# Designing a minibinder for a sulfur carrier protein

A lone arginine stands out in a site rich in glycine, alanine and valine. It belongs to our target, a sulfur carrier protein from Actinomycetota, for which we start with a 74-residue minibinder. All structures and binding effects here are computed predictions, not measurements.

Target sequence: MGDDEPLIINGQPRSYETGLGIPVLITELLPGSIGSGDPELPTGIAVAVNGIVVPRGQWPRTDLHAGDRIEIVKAVQGG

Starting binder: GPVPEEVFDELYKIIKEFPKNAKTMREILDIVQNAISNRAMNMFVDAFADVDGGDEASRKELLELLEEVRKAQQ

Predicted structure:
Amino acid sequence: MGDDEPLIINGQPRSYETGLGIPVLITELLPGSIGSGDPELPTGIAVAVNGIVVPRGQWPRTDLHAGDRIEIVKAVQGG
Amino acid sequence: GPVPEEVFDELYKIIKEFPKNAKTMREILDIVQNAISNRAMNMFVDAFADVDGGDEASRKELLELLEEVRKAQQ
């Protein structure tokens, strides 16, 4: 019950919940991301936590805490 | 206009050793998207997301992209 501060995701507050992880946040923010093979590790997305880039392979094992700042960058179509 | 030489120099440095700093990552992605293309930005996004900032093949693809862009400006 000590985790009252929200997460800040791309500058926007989002309530913190125990067990919330990077793959869940990606699905929530980018509902079109498709799990083919391993749905927790989509391509075309980069993530940083508290100013530090978190490699794709580490997303499922990265613990988030109340007050963490998460930045999610999505590749754009076309180009 | 054409991509400045100092931007190319910075991008070559980034490809060798991808920084883990999120602010630097966003700056580079923004520069690449605006100065080159969305496709180039997408390639950098995937490279930043890899364990080492890109495996050997990814790094080679980015170098080839930059050389292609540089040649097209000449």

On the binder's helix 3, Asp46 and Asp50 form salt bridges with that arginine, target Arg56. Binder Val45 rests against target Gly44 and Ile45, while binder Asn38 and Asn42 meet the target's C-terminal tail. From helix 2, binder Arg26 pairs with target Glu71.

Each design mutates the best binder so far, called the incumbent.

## Arg26 to Asn and Phe48 to Met

What happens with a short amide on helix 2 and one less ring on helix 3?

Result: The design underperforms badly in silico. Arg26 had a salt bridge with target Glu71, and Phe48 only grazed target Val53. Losing the charge may matter, but no reliable complex emerges, and neither mutation can be blamed alone.

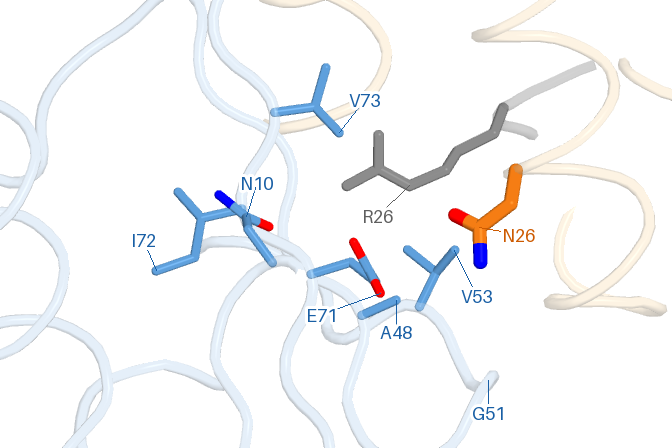
Arg26 to Asn, with the old side chain gray, the new one orange, and target residues including Asn10 and Glu71 blue. The close-ups each come from a single predicted structure, whose polar contacts are dashed; the text follows the consensus of the predictions, so the two can differ.

## Val51 to Phe

How does an aromatic ring fare in the loop after helix 3?

Result: It outperforms the start in silico and becomes the incumbent. Valine merely brushed target Pro55, whereas phenylalanine lies against target Val53, plausibly burying more hydrophobic surface. Elsewhere, binder Phe18 gains contact with target Val53 and binder Thr24 hydrogen-bonds to target Glu71, while binder Lys20 and Ala22 lose their backbone hydrogen bonds to the target.

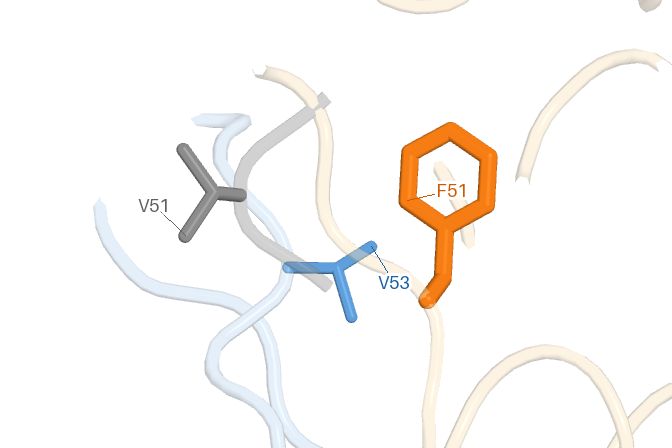
Val51 to Phe beside target Val53, with the old binder overlaid on the new pose.

## Ala49 to Asn

What does a polar amide do at this spot on helix 3?

Result: It is predicted to destabilize the complex severely. Alanine's backbone hydrogen-bonded to the backbone of target Arg56. The variant cannot be placed with confidence, so contacts offer no explanation, though asparagine's low helix propensity may contribute.

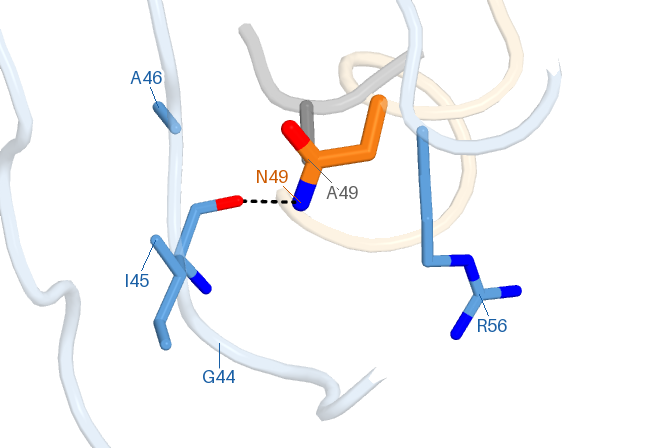
Ala49 to Asn near target Gly44, Ile45, Ala46 and Arg56.

## Phe51 to Ile

Can a branched hydrophobe stand in for the ring?

Result: Isoleucine underperforms in silico, so Phe51 stays. The side chain contacts target Pro55 instead of Val53, and the contacts of binder Phe18, Lys20, Ala22 and Thr24 revert to their starting pattern. Like valine, isoleucine may lack the reach to cover target Val53.

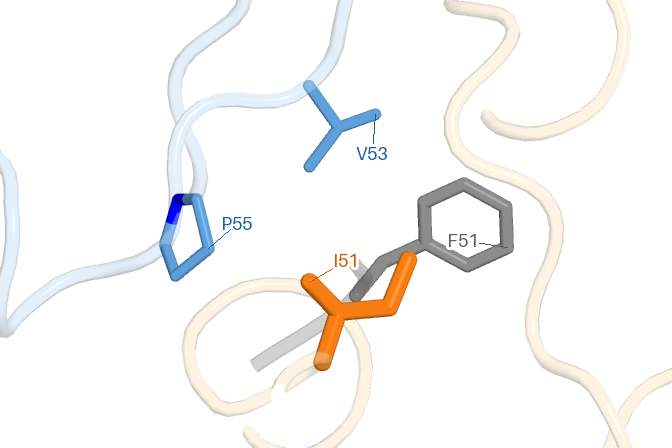
Phe51 to Ile with target Val53 and Pro55.

## Lys20 to Leu and Met41 to Tyr

What comes of pairing a loop leucine with a tyrosine on helix 3?

Result: The pair is predicted to stabilize the complex, and both mutations carry forward. Met41 only skimmed the target, but Tyr41 hydrogen-bonds to the backbone of target Lys74 and leans on Ala75 and Val76 beside it. Leu20 grazes target Val53, where lysine had no consistent contact.

Binder Ala22 and Arg26 regain their bonds to target Gly51 and Glu71, as the binder's Phe18 and Thr24 contacts disappear. This design alone cannot divide the credit.

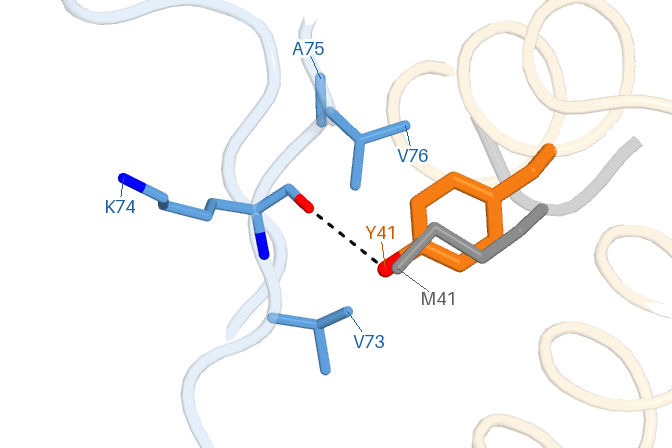
Met41 to Tyr beside target Val73, Lys74, Ala75 and Val76.

## Val45 to Thr

Does exchanging a methyl for a hydroxyl matter here?

Result: Threonine underperforms the incumbent by a wide margin in silico. It keeps valine's contacts with target Gly44 and Ile45 and even adds target Val73. The likely cost is burying a hydroxyl with no hydrogen-bond partner on the target.

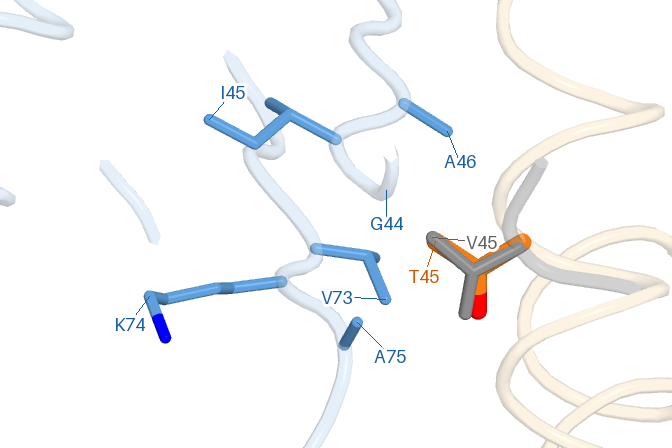
Val45 to Thr among target residues including Gly44, Ile45 and Val73.

## Asp50 to Phe

How does a ring compare with an acid beside the target's arginine?

Result: A large destabilization is predicted. The salt bridge with target Arg56 gives way to simple packing against it. Aromatic rings can pair well with arginine, but here that seems a poor substitute for an opposite charge.

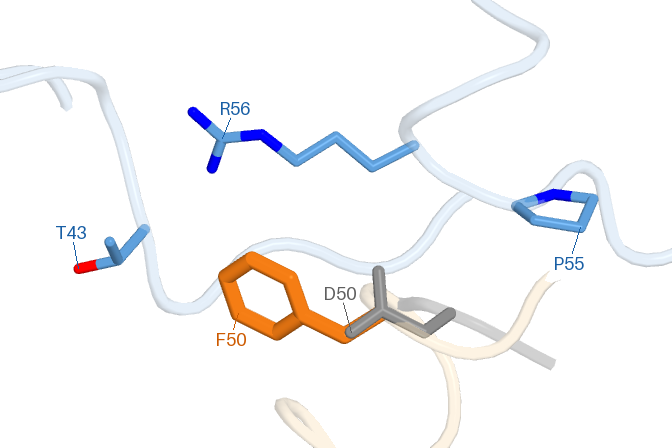
Asp50 to Phe with target Thr43, Pro55 and Arg56.

## Asn21 to Ile and Leu29 to Tyr

What about a greasier loop together with a ring on helix 2?

Result: In silico, the design greatly underperforms, yielding no dependable binding mode. Asn21 lightly touched target Gly51 and Val53, while Leu29 sat against target Val73. Tyrosine might crowd that contact, or isoleucine might distort the loop; the effects cannot be separated.

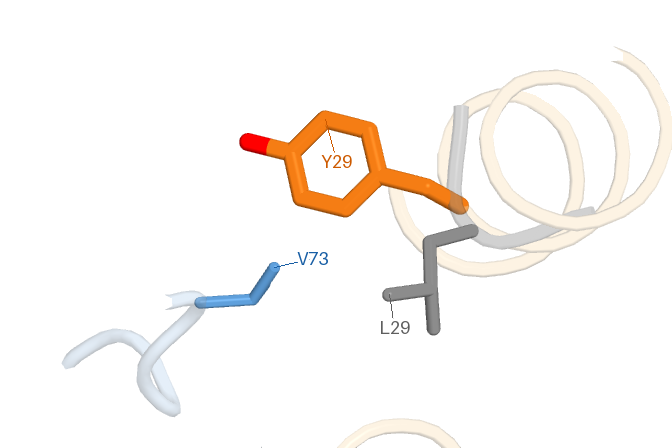
Leu29 to Tyr near target Val73, with the variant overlaid on the earlier design's pose.

## Asn38 to Ile

How does the target's tail take to a hydrophobic neighbor?

Result: The mutation is predicted to destabilize the complex strongly. Isoleucine meets target Val76 just as asparagine did, but binder Arg39 loses its contact with target Gly79. The tail's exposed backbone may prefer polar company.

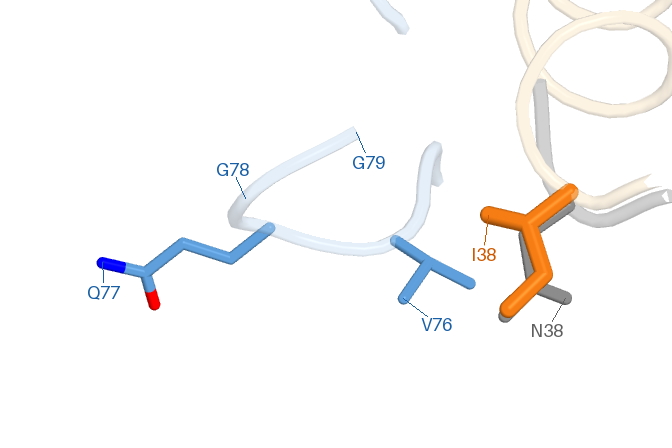
Asn38 to Ile beside target Val76 through Gly79.

## Arg26 to Lys

Are the two positive side chains interchangeable here?

Result: The design performs about level with the incumbent in silico, and Arg26 stays. Lysine keeps the salt bridge with target Glu71 but lacks arginine's hydrogen bond to target Asn10, and binder Arg39 leaves target Gly79. The charge appears to be what counts.

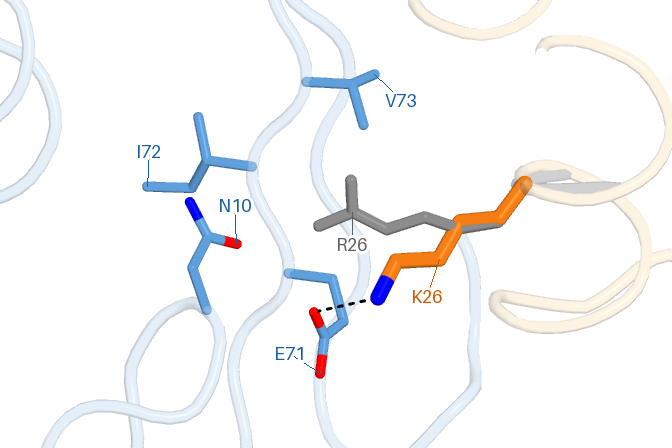
Arg26 to Lys near target Asn10, Glu71, Ile72 and Val73.

## Met25 to Phe

What does a ring do over the target's hydrophobic strands?

Result: It underperforms heavily in silico. Methionine lightly touched target Ala46, Ala48, Val53 and Val73. Phenylalanine presses on target Val53, while binder Tyr41 loses contact with target Ala75. A rigid ring may fit this patch less well than a flexible chain.

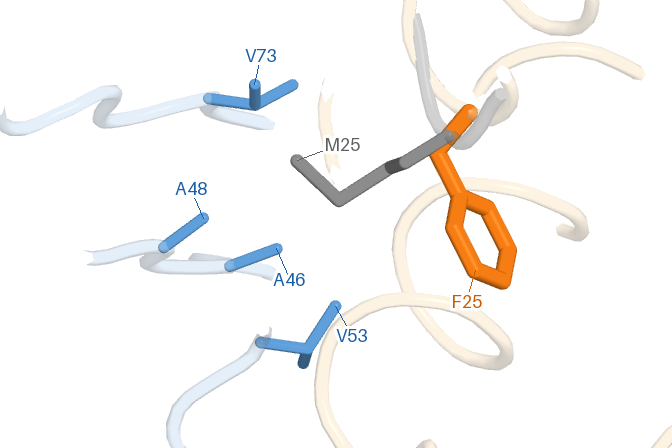
Met25 to Phe with target Ala46, Ala48, Val53 and Val73.

## Asp50 to Trp

How does the largest aromatic side chain fare in the acid's place?

Result: Tryptophan is predicted to destabilize the complex. It lies against target Arg56 but cannot form aspartate's salt bridge. Added packing between binder Met25 and target Val53 apparently does not make up the difference.

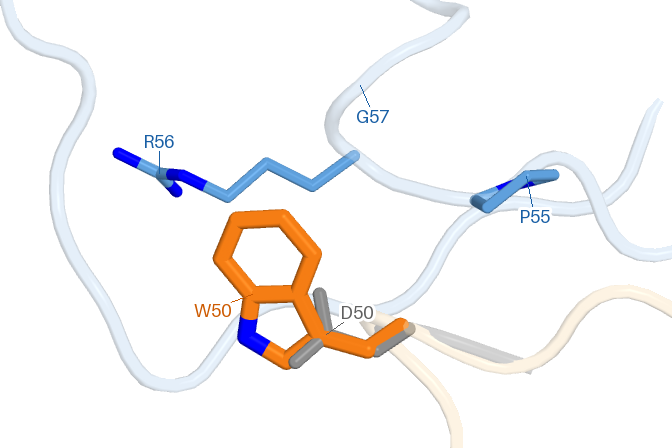
Asp50 to Trp with target Pro55, Arg56 and Gly57.

## Tyr41 to Met

What happens if methionine returns while binder Leu20 remains?

Result: The reversion sharply underperforms in silico. Methionine still contacts target Ala75 and Val76, but the hydrogen bond to target Lys74's backbone is gone, as is binder Arg39's contact with the tail. This isolates Tyr41 as a contributor, probably through that hydrogen bond.

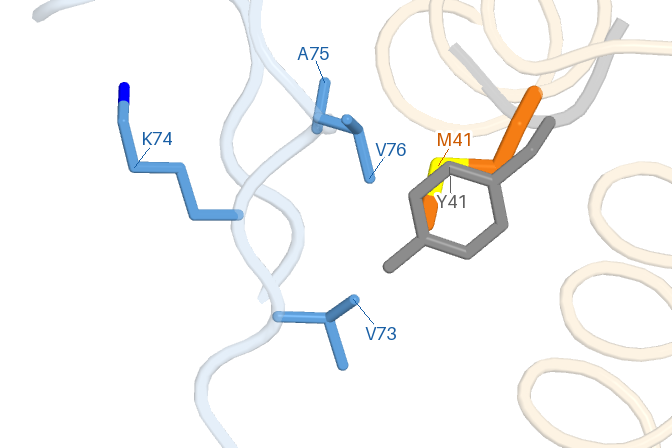
Tyr41 to Met beside target Val73 through Val76.

## Val45 to Met

How does a longer hydrophobe sit in the middle of helix 3?

Result: The prediction is a much less stable complex. Methionine adds target Ala46 and Ala75 to valine's contacts. However, binder Leu29 and Phe51 lose their packing, and binder Asp46 loses its hydrogen bond to target Gly44. The extra length may wedge the surfaces apart.

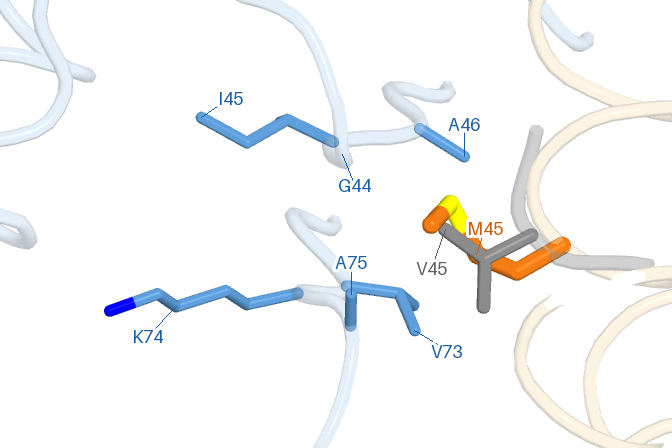
Val45 to Met among target residues including Gly44, Ile45, Ala46 and Ala75.

## Asp50 to Asn

What if the shape stays and the charge goes?

Result: Asparagine underperforms in silico. With the salt bridge gone, it only brushes target Pro55 and Arg56, and binder Asp46 loses its bond to target Gly44. Such a close substitution points to charge as aspartate's contribution.

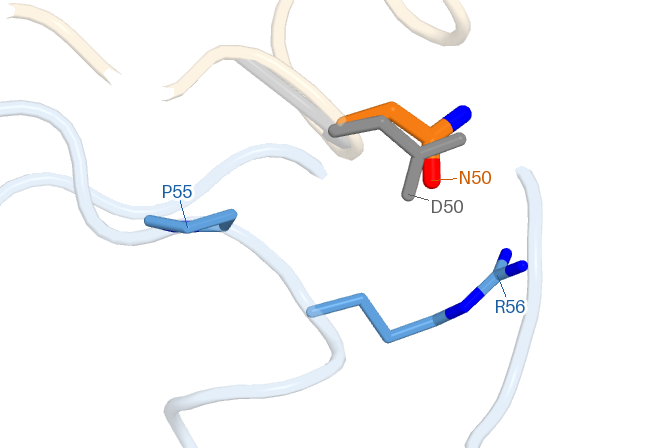
Asp50 to Asn with target Pro55 and Arg56.

## Asn38 to Asp

What does a negative charge do beside the tail?

Result: Aspartate is predicted to destabilize the complex. Contact with target Val76 persists, but binder Arg39 parts from target Gly79. Repulsion from the target's terminal carboxylate is possible, though the contacts do not establish it.

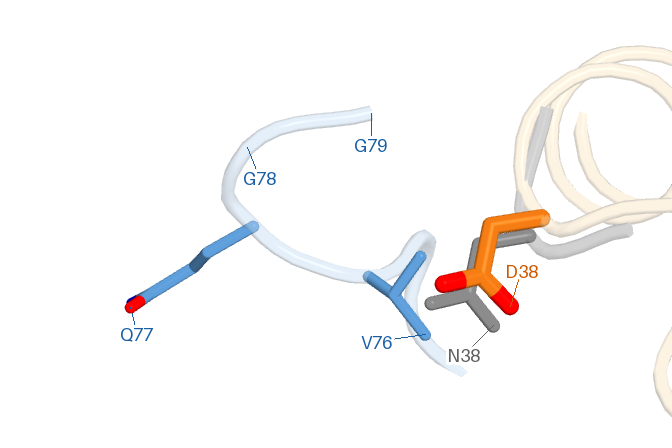
Asn38 to Asp beside target Val76 through Gly79.

## Leu29 to Phe and Ala49 to Met

How do larger hydrophobes fare on helices 2 and 3 together?

Result: The pair underperforms drastically in silico, with no trustworthy pose. Leu29 rested on target Val73, while Ala49 touched target Ala46 and bonded to target Arg56's backbone. Either replacement could disturb the fit.

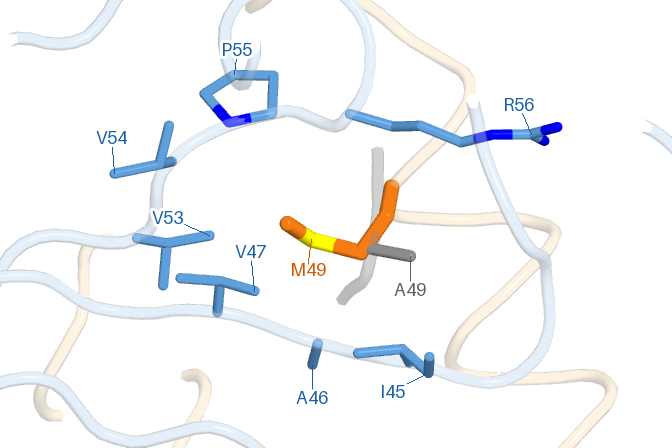
Ala49 to Met among target residues including Ala46, Val53 and Arg56.

## Asn38 to Thr and Arg39 to Leu

What follows from changing adjacent residues that face the tail?

Result: Together they are predicted to destabilize the complex greatly. Threonine keeps the contact with target Val76 and adds target Gly79, which leucine scarcely reaches although arginine rested against it. Losing a positive charge near the target's C terminus may hurt, but neither mutation is tested alone.

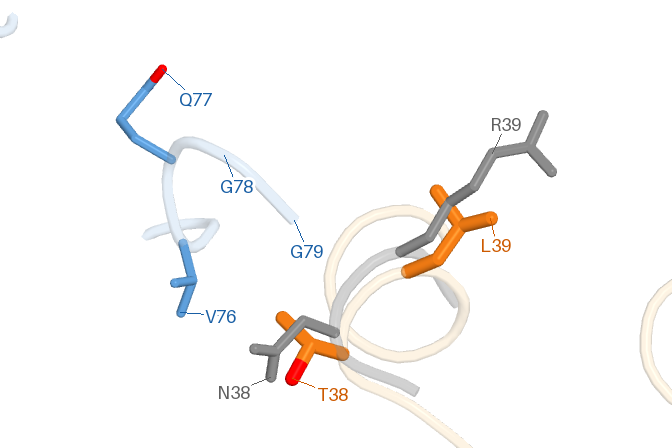
Asn38 to Thr and Arg39 to Leu beside target Val76 through Gly79.

## Ala49 to Glu

What does a long acidic side chain do in alanine's place?

Result: It outperforms the incumbent in silico and is kept. Glutamate gives up alanine's contact with target Ala46 but preserves the backbone bond to target Arg56. It adds a salt bridge to that arginine, hydrogen bonds to the backbone of target Gly44 and Ile45, and packing against target Thr43, Ile45 and Arg56.

Binder Asp50 loses its own salt bridge, so Glu49 appears to take over that job. Its combination of reach and charge may explain why it fares differently from asparagine.

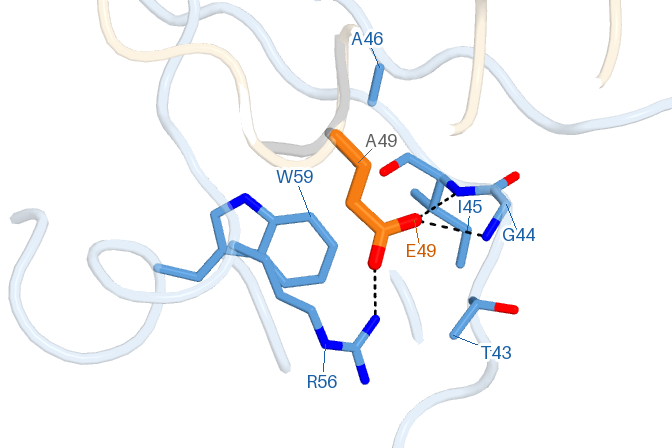
Ala49 to Glu among target residues including Thr43, Gly44, Ile45 and Arg56.

## The resulting binder

The best design carries Lys20 to Leu, Met41 to Tyr, Ala49 to Glu and Val51 to Phe. It far outperforms the start in silico, and its interface is predicted with confidence.

Final binder: GPVPEEVFDELYKIIKEFPLNAKTMREILDIVQNAISNRAYNMFVDAFEDFDGGDEASRKELLELLEEVRKAQQ

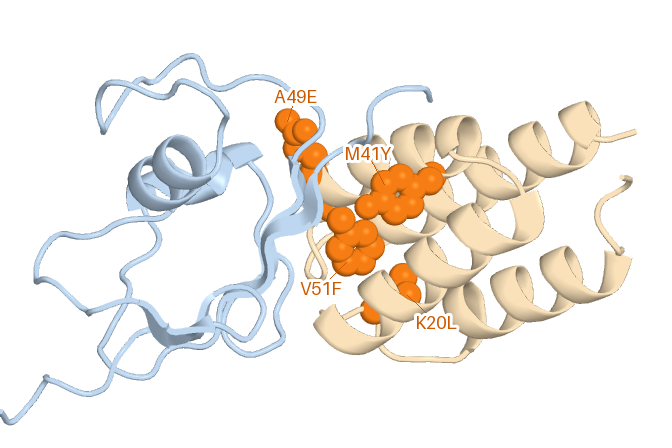
The final complex, with the target pale blue, the binder pale orange, and side chains that differ from the start as orange spheres.

## What this target wants

The predictions favor opposite charges facing target Arg56 and Glu71. Binder Glu49 serves the arginine while also bonding to nearby target backbone. Without it, every tested replacement of binder Asp50, aromatic or amide, loses ground. Opposite target Glu71, either arginine or lysine suits binder position 26.

Rings are favored in particular places: binder Tyr41, which bonds to the backbone of target Lys74, and binder Phe51, which covers target Val53. Binder position 45 prefers compact, nonpolar valine, and position 25 prefers methionine to phenylalanine. Along the target's tail, the models favor keeping binder Asn38. Binder Ala22 and Asn42 also hydrogen-bond to target backbone, though neither is varied, and the value of binder Leu20 remains unclear.

The predictions argue against a hydroxyl or extra length at binder position 45, isoleucine or aspartate at 38, and asparagine at 49. Rings in place of binder Leu29 are suspect, but appear only in paired mutations. Extra contacts alone are a poor guide: the modelled interface rewards side chains whose size and polarity match the surface they meet.